The starting design was an antibody Fv set against a HicA family addiction module toxin from a Gammaproteobacteria bacterium.

Target sequence: MPRLRRFSSRQLIRALQGFGFQVESMKGSHAKFVRETDEGRREVLIAPVTDPLAIGTISAIYRQASRFIPQEDLRAAFFED

Starting design: VH: QVQLVQSGAEVKKPGSSVKVSCKASGGTINNYPFSWVRQAPGQGLEWMGWIWLSIDKTNYAQKFQGRVIITADESSNTAYMELNSLKSEDTAVYYCAKRGFGTDEKTGKRQIVGLGIWGQGTMVTVSS VL: DIVLTQTPLSLPVSLGDQASISCRSSQSLLSSYGNTYLHWYLQKPGQSPKLLIYKVSNRFSGVPDRFSGSGSGTDFTLKISRVEAEDLGVYFCSQGGLIRPLTFGAGTKLELK

In silico complex, binder last:
């Protein structure tokens, strides 16, 4: 089984920004990440960003992001080789 | 628009080192694999390595392992490539390059693609 | 390492001609996720390379539709339907996904007869 990468909250934010997301707002421990497609659609994911990030939290963020990001690209950032 | 601006040309002696900088504007350089590619005069392109700061990883081409150090400074939005123990064969233009974005027409998903954004290049000449 | 072999190395053309450039890989470029990370670049004299085609057949932003890519497995082709003066230069194929080492073909010089 490939291992899910252990992110700090800073590393997670930077990884998602690398896929074109920006932090639009914060509510408590949760950040709203938004990117706009070339067709003008907004793609939104909501994630807790309070350290330490549990593995289950990182897994949930991966599943959210997979709606918008091809699996091979997303796995490169989220899983250890 | 993301732009990559590299430091100026350098003339070096064999056995010395060079450190080329690459400053980004209009976007960050520390989120994806950020690559260095070189091209000797009249020759093809040769990938040297990449740095991916967001996950604390570097990857170097085997040919350069032990001689190349790729770093980045997040606060100045600048990447660096240092090549040690220079030889005349290291005379080349050195490019920094960042991955681009493309859209998959079938699914509509945005994806990271090839090297879509390149610096202007830095000529490094190694001669006695 | 994966070796990419381009043919021809020099391609003389007249403006308005169709041009076709081949890239062959020493092994299949198909990933286990069904992606083929084969890209094409153009480098004009005195300029940095520019991405033209990514993942075999997708045109990068701003690339005219006279450029098309095709192929699978180990054999890939870049076509230019009507060569214009701005298309002259050296074309490189490249392979590499997000994290693996990149390699480049030796280049094909597209030049006037």
């Amino acid at each position: 089984m490939p291992r899910l990468r252990r992110f700090s909250s800073r590393q997670l934010i930077r990884a998602l920004q690398g896929f074109g997301f920006q932090v639009e707002s914060m509510k408590g421990s949760h950040a709203k990440f938004v990117r706009e497609t070339d067709e003008g659609r907004r793609e939104v994911l909501i994630a807790p960003v309070t350290d330490p990030l549990a593995i289950g939290t990182i897994s949930a963020i991966y599943r959210q992001a997979s709606r918008f990001i091809p699996q091979e690209d997303l796995r490169a950032a989220f899983f250890e080789d | 628009q993301v732009q990559l601006v590299q430091s100026g040309a350098e003339v070096k002696k064999p056995g010395s080192s060079v450190k080329v900088s690459c400053k980004a504007s209009g976007g960050t350089i520390n989120n994806y694999p950020f690559s260095w590619v070189r091209q000797a005069p009249g020759q093809g392109l040769e990938w040297m390595g990449w740095i991916w700061l967001s996950i604390d990883k570097t990857n170097y081409a085997q040919k350069f392992q032990g001689r190349v150090i790729i770093t980045a400074d997040e606060s100045s939005n600048t990447a660096y490539m240092e090549l040690n123990s220079l030889k005349s064969e290291d005379t080349a233009v050195y490019y920094c390059a960042k991955r681009g974005f493309g859209t998959d027409e079938k699914t509509g998903k945005r994806q990271i693609v090839g090297l879509g954004i390149w610096g202007q290049g830095t000529m490094v000449t190694v001669s006695s | 390492d994966i070796v990419l072999t381009q043919t021809p190395l020099s391609l003389p053309v007249s403006l308005g001609d169709q041009a076709s450039i081949s890239c062959r890989s020493s092994q299949s470029l198909l990933s286990s996720y069904g992606n083929t990370y084969l890209h094409w670049y153009l480098q004009k004299p005195g300029q940095s390379p520019k991405l033209l085609i990514y993942k075999v057949s997708n045109r990068f932003s701003g690339v005219p539709d006279r450029f098309s890519g095709s192929g699978s497995g180990t054999d890939f082709t870049l076509k230019i339907s009507r060569v214009e003066a701005e298309d002259l230069g050296v074309y490189f194929c490249s392979q590499g996904g997000l994290i693996r080492p990149l390699t480049f073909g030796a280049g094909t010089k597209l030049e006037l007869k």

All structures and outcomes here are computed predictions, untested by experiment. Binder residues carry H: or L: for the heavy or light chain, and target residues have no prefix. Numbering is sequential along each chain, not by an antibody scheme.

CDR-H1 and CDR-H2 lay against the target helix bearing Arg14, Gly18 and Phe19, with H:Trp52 covering Ala76 and Ala77. The long CDR-H3 reached Arg35, Asp38, Phe68 and Pro70. CDR-L1 surrounded Glu72 with hydrogen bonds, while CDR-L3 rested on Ala76. Each variant was built on, and compared with, the best design so far, called the reference.

## Variant 1

L:Ser31Ala + L:Tyr37Ala + L:Arg100Val gave a weaker predicted binder than the reference. The serine and tyrosine had hydrogen-bonded to Glu72, whereas the arginine had no consistent partner. The variant could not be placed reliably, but alanine has no hydroxyl to offer a carboxylate, which may explain the decline.

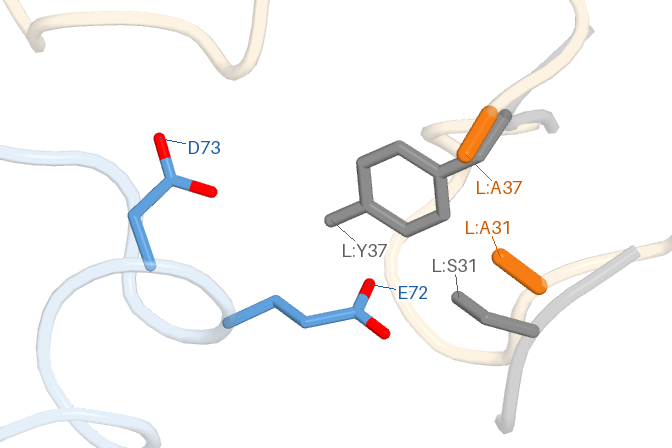
L:Tyr37Ala and L:Ser31Ala near Glu72 and Asp73, overlaid on the earlier pose, with old side chains gray, new ones orange and target residues blue. Dashes in these pictures mark polar contacts in a single prediction; a bond that most other predictions lack is treated as absent in the text.

## Variant 2

Carrying H:Lys109Arg + H:Arg110Tyr + L:Tyr33His, the modelled complex appeared less stable. H:Arg109 lost the lysine's backbone hydrogen bond to Ser66 and its contact with Phe68 and Pro70. H:Tyr110 left Arg35 and only grazed Glu36 and Asp38. The smaller L:His33 merely brushed Gln71, giving up Glu72 and Arg75, so both chains had loosened their hold.

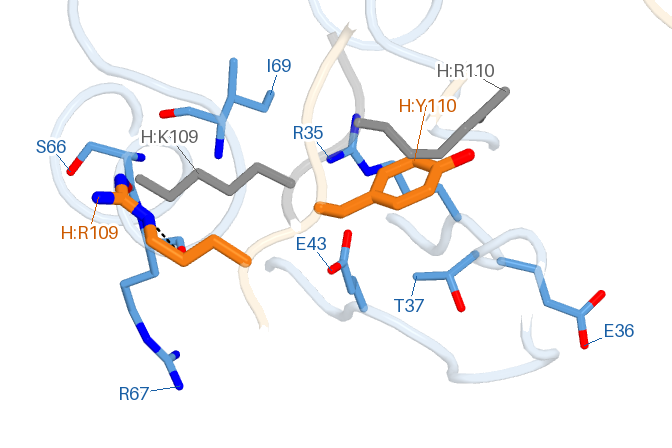
H:Lys109Arg and H:Arg110Tyr with Arg35, Glu36 and Ser66.

## Variant 3

H:Lys57Tyr + L:Ile99Met was expected to weaken the complex. In CDR-H2, the lysine had grazed Arg5 and the tyrosine found no lasting partner. L:Met99 met Ala76 as isoleucine had. Elsewhere H:Tyr32 lost its packing against Phe19, but these small changes did not clearly explain the result.

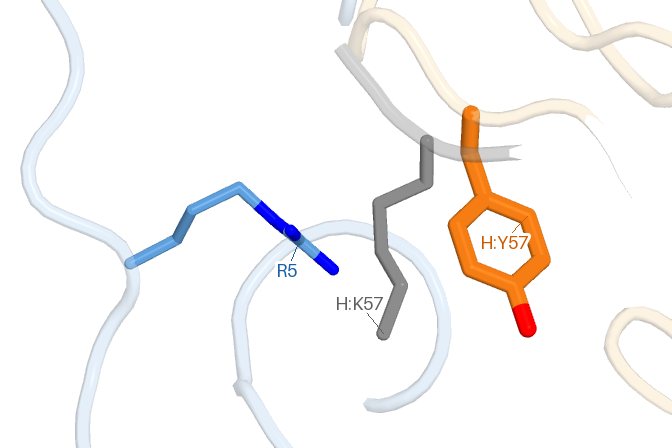
H:Lys57Tyr beside Arg5.

## Variant 4

H:Ser54Trp + H:Lys109Glu + H:Arg110Trp sharply reduced predicted affinity. The original residues had lain against Arg14, the Phe68 and Pro70 patch, and Arg35, respectively. No dependable pose emerged. A carboxylate may suit that nonpolar patch poorly, though the two bulky tryptophans prevented assigning a cause.

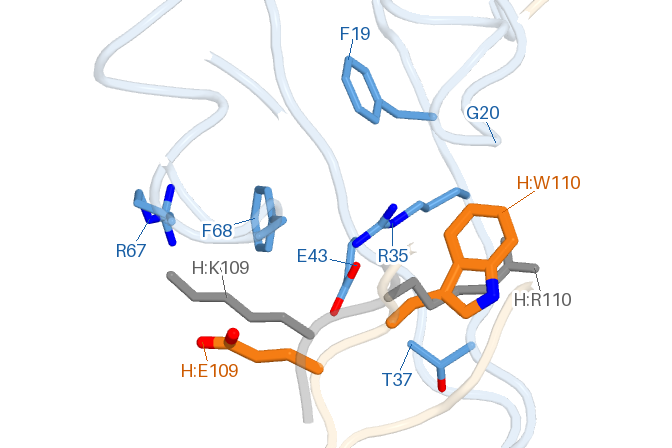
H:Arg110Trp and H:Lys109Glu with Arg35, Glu43 and Phe68.

## Variant 5

H:Lys109Trp + H:Arg110Glu seemed highly unfavorable to predicted binding. H:Arg110 had sat close to the like-charged Arg35, so glutamate might have offered a salt bridge, but the binding mode became uncertain. Acidic Glu36 and Asp38 also lie nearby, and tryptophan may have been too large to replace the lysine against Phe68 and Pro70.

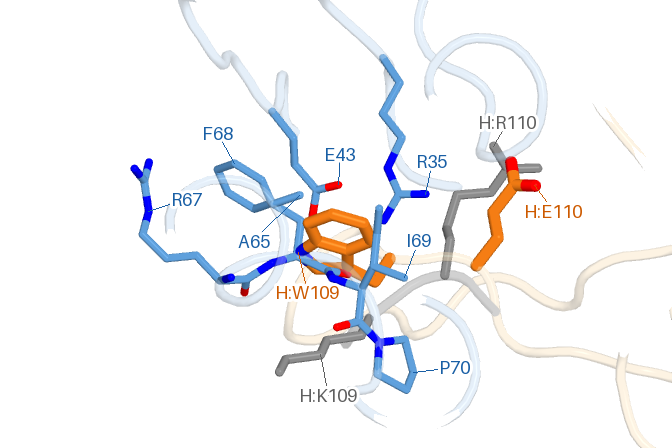
H:Lys109Trp and H:Arg110Glu, overlaid on the earlier pose, with Arg35, Phe68 and Pro70.

## Variant 6

H:Tyr32Phe + H:Phe101Met gave a binder predicted to be about as effective as the reference. H:Phe32 kept the ring against Gly18 and Phe19 but lost the hydrogen bonding to their backbone. H:Met101 settled against Phe19, which phenylalanine had only grazed. Either the hydroxyl mattered little or the added packing offset its loss.

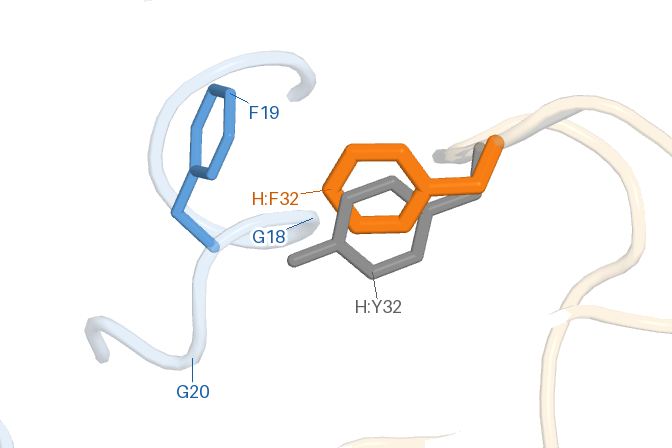
H:Tyr32Phe beside Gly18, Phe19 and Gly20.

## Variant 7

With H:Asn31Phe + H:Trp52Ile + L:Tyr37Trp, the modelled complex appeared far less stable. The swaps disturbed contacts with Gly18, the Ala76 and Ala77 pair, and Glu72, and no trustworthy pose remained. Isoleucine offers less surface than tryptophan for covering the alanines, while the new rings may have crowded their sites.

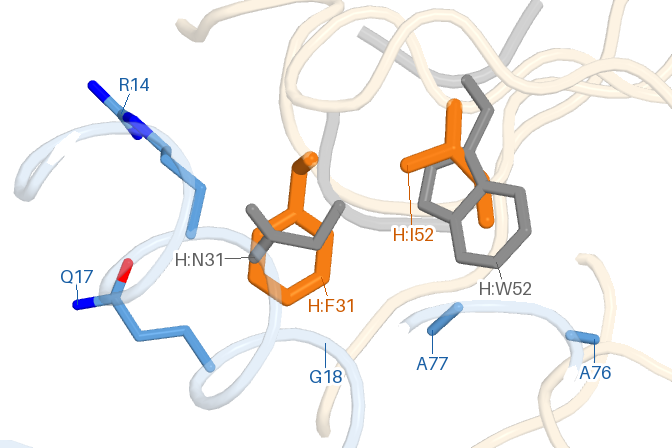
H:Asn31Phe and H:Trp52Ile with Gly18, Ala76 and Ala77.

## Variant 8

H:Lys109Thr + H:Arg110Lys was expected to leave the complex about as strong as before. H:Thr109 kept Phe68 and met Glu43, but lost Pro70 and Ser66. H:Lys110 stayed against Arg35, bonded to it through its own backbone, and hydrogen-bonded to the backbone of Glu36. Gains and losses apparently balanced, and the reference remained the starting design.

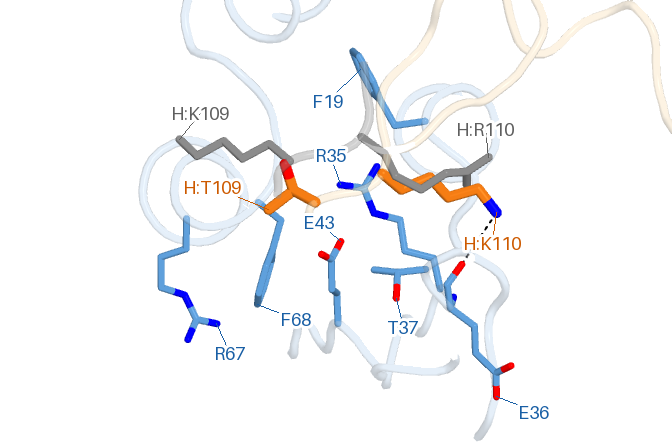
H:Arg110Lys and H:Lys109Thr with Arg35, Glu36, Glu43 and Phe68.

## Variant 9

H:Ile55Val + H:Arg110Gln improved predicted affinity. Isoleucine had only skimmed Arg5 and Ala77, whereas the smaller valine nestled against Ala15 and Ala77 and made a backbone hydrogen bond to Arg5. Neutral H:Gln110 lay along Arg35 and Thr37, plausibly relieving charge repulsion. H:Asp56 also gained a salt bridge to Arg14. Both swaps passed into the new reference.

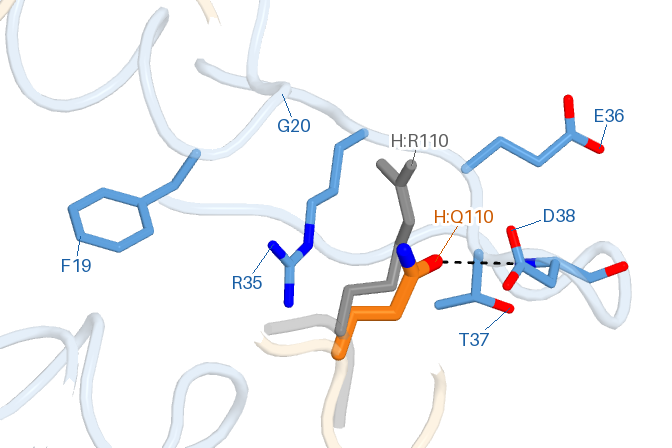
H:Arg110Gln beside Arg35, Thr37 and Asp38.

## Variant 10

H:Lys109Leu + H:Gln111Gly + L:Gly97Ser seemed highly favorable to predicted binding. Leucine gave up the Ser66 hydrogen bond but covered Phe68 and Pro70 with an uncharged, hydrophobic side chain. H:Gly111 surrendered most of glutamine's contact with Pro70, perhaps letting CDR-H3 settle differently, and L:Ser97 came just within reach of Glu72. Framework residue H:Glu74 gained a salt bridge to Arg10. Credit could not be divided, and all three swaps were carried forward.

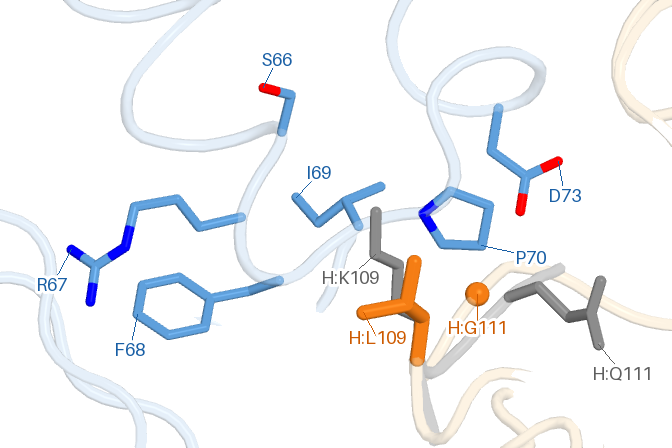
H:Lys109Leu and H:Gln111Gly with Phe68, Pro70 and Asp73.

## Variant 11

H:Asp56Glu + H:Leu109Val produced a much weaker predicted binder. The longer glutamate reached Gln11 for a hydrogen bond, where aspartate now had no regular partner. The shorter valine kept Pro70 but lost Phe68, suggesting that hydrophobicity alone was insufficient at H:109. H:Thr103 also lost its backbone bond to Asp38.

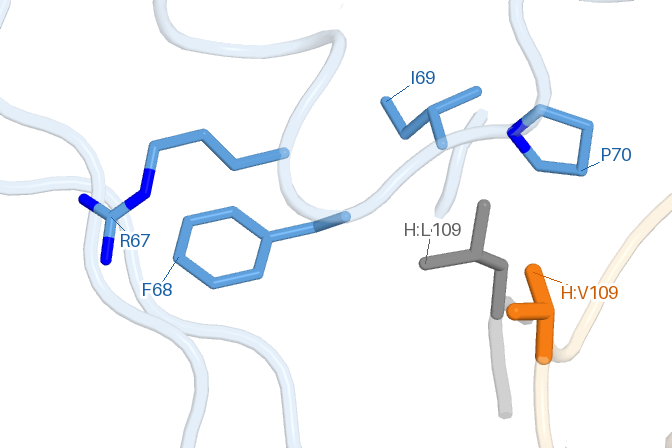
H:Leu109Val beside Phe68 and Pro70.

## Variant 12

Carrying H:Thr103Asp + L:Tyr37Ile, the modelled complex appeared much less stable. Threonine had hydrogen-bonded to Asp38 and leaned on Glu39, whereas aspartate lost those bonds and placed a negative charge beside Glu39. L:Ile37 scarcely reached Glu72 and could not replace the tyrosine's current hydrogen bond to Asp73. Both acidic patches had lost a hydroxyl partner, a likely cost.

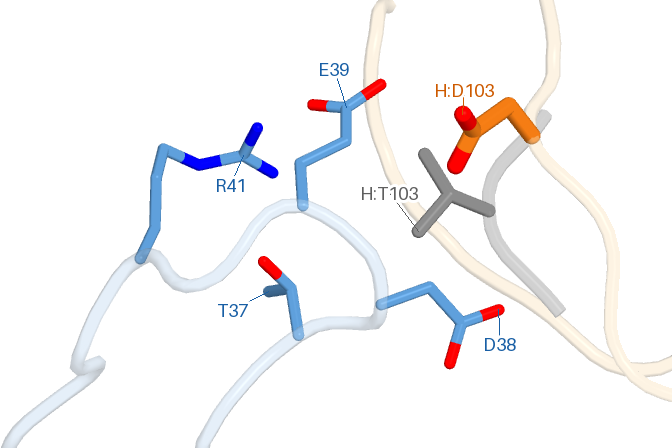
H:Thr103Asp beside Asp38 and Glu39.

## Variant 13

H:Leu109Gln + L:Ser97Tyr was expected to weaken the complex greatly. Yet glutamine kept Phe68 and Pro70, added Ile69 and bonded to the Ser66 backbone. L:Tyr97 packed and hydrogen-bonded at Glu72 and Asp73, far beyond serine's light touch. These gains did not explain the outcome, although the loss elsewhere of H:Asn30 against Arg14 and H:Glu74 against Arg10 hinted at a shifted binder.

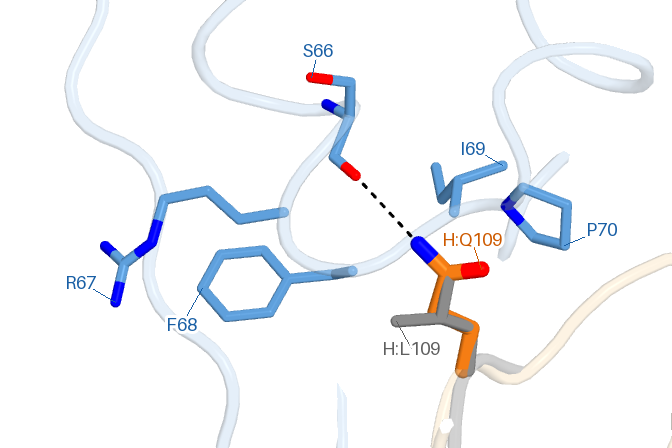
H:Leu109Gln with Ser66, Phe68, Ile69 and Pro70.

## Variant 14

H:Asn30Glu + H:Ser54Trp left predicted affinity about the same. Glutamate lay against Arg14 as asparagine had, without forming a salt bridge. Tryptophan extended serine's Arg14 contact to Phe7, Ala15 and Ala77, while H:Glu74 lost its bridge to Arg10. There was evidently room for the ring, suggesting that variant 4 had suffered mainly from its CDR-H3 swaps. Neither swap was kept.

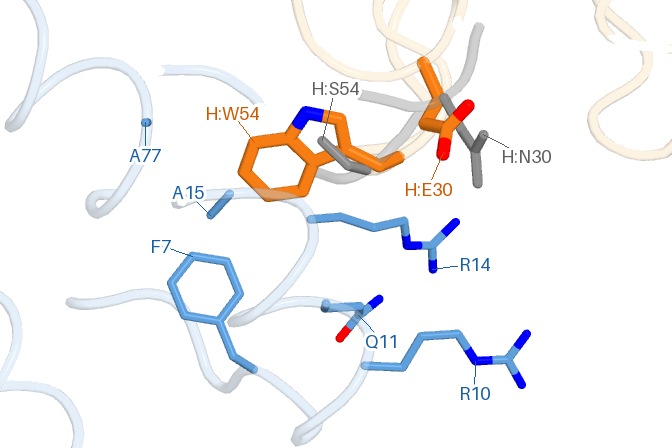
H:Ser54Trp and H:Asn30Glu with Phe7, Arg14, Ala15 and Ala77.

## Variant 15

H:Val55Ile + H:Gln110Arg + L:Ile99Leu seemed unfavorable to predicted binding. H:Ile55 kept Ala77 but lost Arg5, and L:Leu99 still met Ala76. H:Arg110 traded contact with Thr37 for a salt bridge to Asp38, while H:Thr103 lost its hold on Asp38 and Glu39, perhaps through competition. This reversal of variant 9 supported that pair of swaps without separating them.

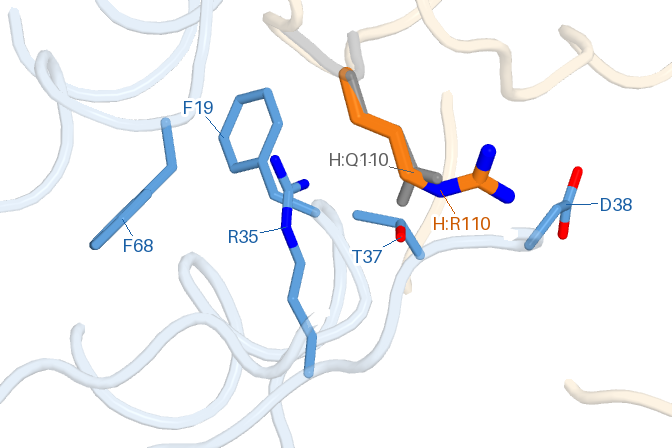
H:Gln110Arg with Arg35, Thr37 and Asp38.

## Variant 16

L:Tyr33Trp + L:Tyr37Asn yielded a weaker predicted binder. Tryptophan retained Gln71 and Glu72 and added Arg75. Asparagine hydrogen-bonded to Glu72 but lost tyrosine's packing there and its bond to Asp73. Together with the earlier L:37 variants, this suggested a need for both the ring and the hydroxyl of tyrosine.

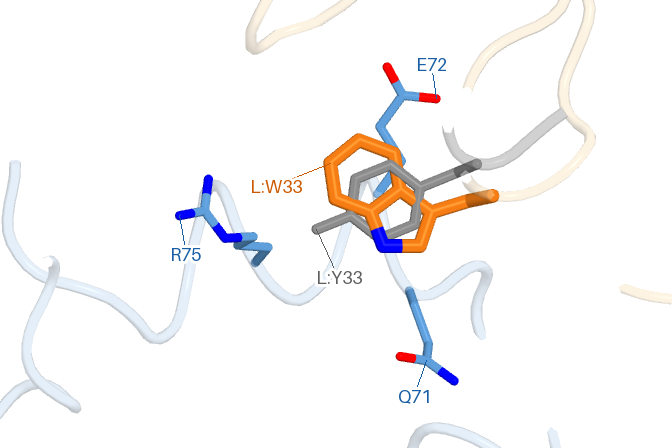
L:Tyr33Trp beside Gln71, Glu72 and Arg75.

## Variant 17

With H:Asn30Gln + H:Gly102Trp + H:Ile112Thr, the modelled complex appeared far less stable. Glutamine drew back from Arg14, and tryptophan found no consistent partner where glycine had skimmed Asp38. H:Thr112 preserved the backbone bond to Asp73 but lost isoleucine's packing against Phe19. Losing that hydrophobic contact, or glycine's flexibility, may have unsettled CDR-H3.

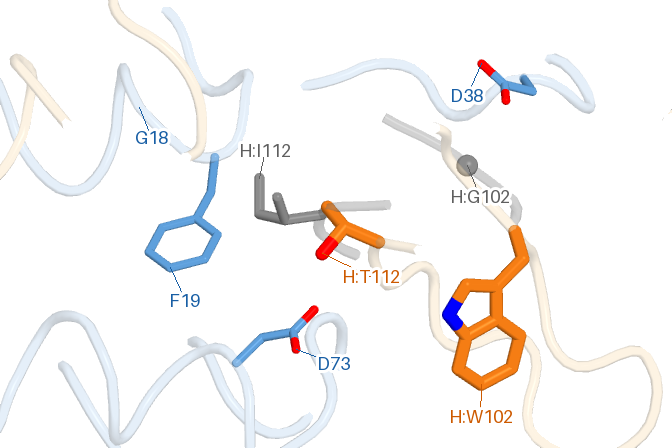
H:Ile112Thr and H:Gly102Trp with Phe19, Asp38 and Asp73.

## Variant 18

H:Thr28Ile + H:Asn31Ala was expected to strengthen the complex. Isoleucine reached Arg14, where threonine had made no lasting target contact. Alanine kept asparagine's contact with Gln17 and added Arg14. The long aliphatic stem of arginine can accept nonpolar neighbors, which may explain the gain. Both swaps were kept.

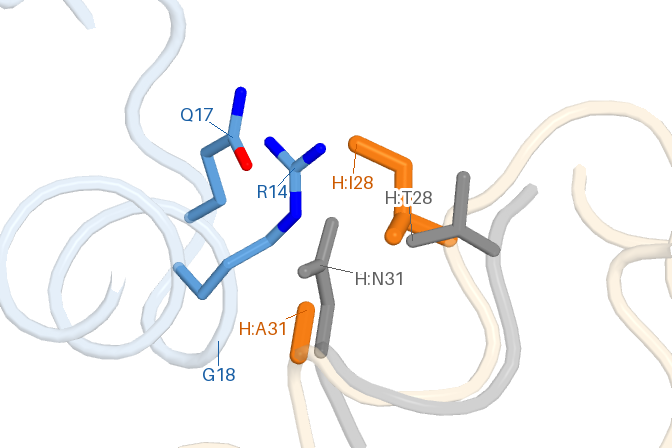
H:Asn31Ala and H:Thr28Ile with Arg14, Gln17 and Gly18.

## The final design

Variant 18 was the best overall, with a confidently modelled interface and far better predicted binding than the start. It combined H:Thr28Ile + H:Asn31Ala + H:Ile55Val + H:Lys109Leu + H:Arg110Gln + H:Gln111Gly + L:Gly97Ser.

Final design: VH: QVQLVQSGAEVKKPGSSVKVSCKASGGIINAYPFSWVRQAPGQGLEWMGWIWLSVDKTNYAQKFQGRVIITADESSNTAYMELNSLKSEDTAVYYCAKRGFGTDEKTGLQGIVGLGIWGQGTMVTVSS VL: DIVLTQTPLSLPVSLGDQASISCRSSQSLLSSYGNTYLHWYLQKPGQSPKLLIYKVSNRFSGVPDRFSGSGSGTDFTLKISRVEAEDLGVYFCSQGSLIRPLTFGAGTKLELK

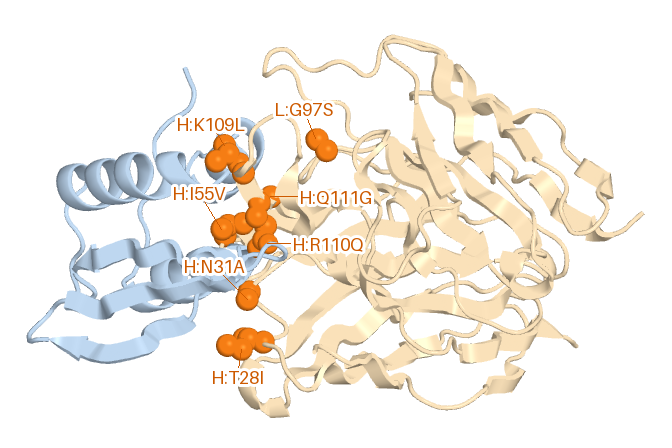
The whole final complex, with the target pale blue, the binder pale orange and side chains that differ from the start as orange spheres.

## What this target wants

Because swaps always came in groups, preferences at single positions remained inferences. In CDR-H3, the predictions favored leucine at H:109 against Phe68 and Pro70, with glycine at H:111, and neutral glutamine at H:110 along Arg35 and Thr37. They also favored keeping a hydroxyl at H:103 for Asp38 and hydrophobic H:Ile112 against Phe19.

Around Arg14, the preferred arrangement was nonpolar H:Ile28 and small H:Ala31, with H:Asn30 hydrogen-bonding and H:Glu74 bridging to both Arg10 and Arg14. Compact H:Val55 fitted by Arg5, Phe7 and Ala77, while the broad H:Trp52 covered Ala76 and Ala77. On the light chain, the predictions favored retaining the hydrogen-bond donors L:Ser31, L:Asn35 and L:Tyr37 around Glu72 and Asp73, with L:Tyr33 against Arg75 and L:Ile99 on Ala76.

The predictions argued against acidic residues at H:103, H:109 or H:110, bulky rings at H:102, H:109 or H:110, and replacing L:Tyr37. Extra contacts alone did not ensure better predicted binding, particularly when established ones were lost elsewhere.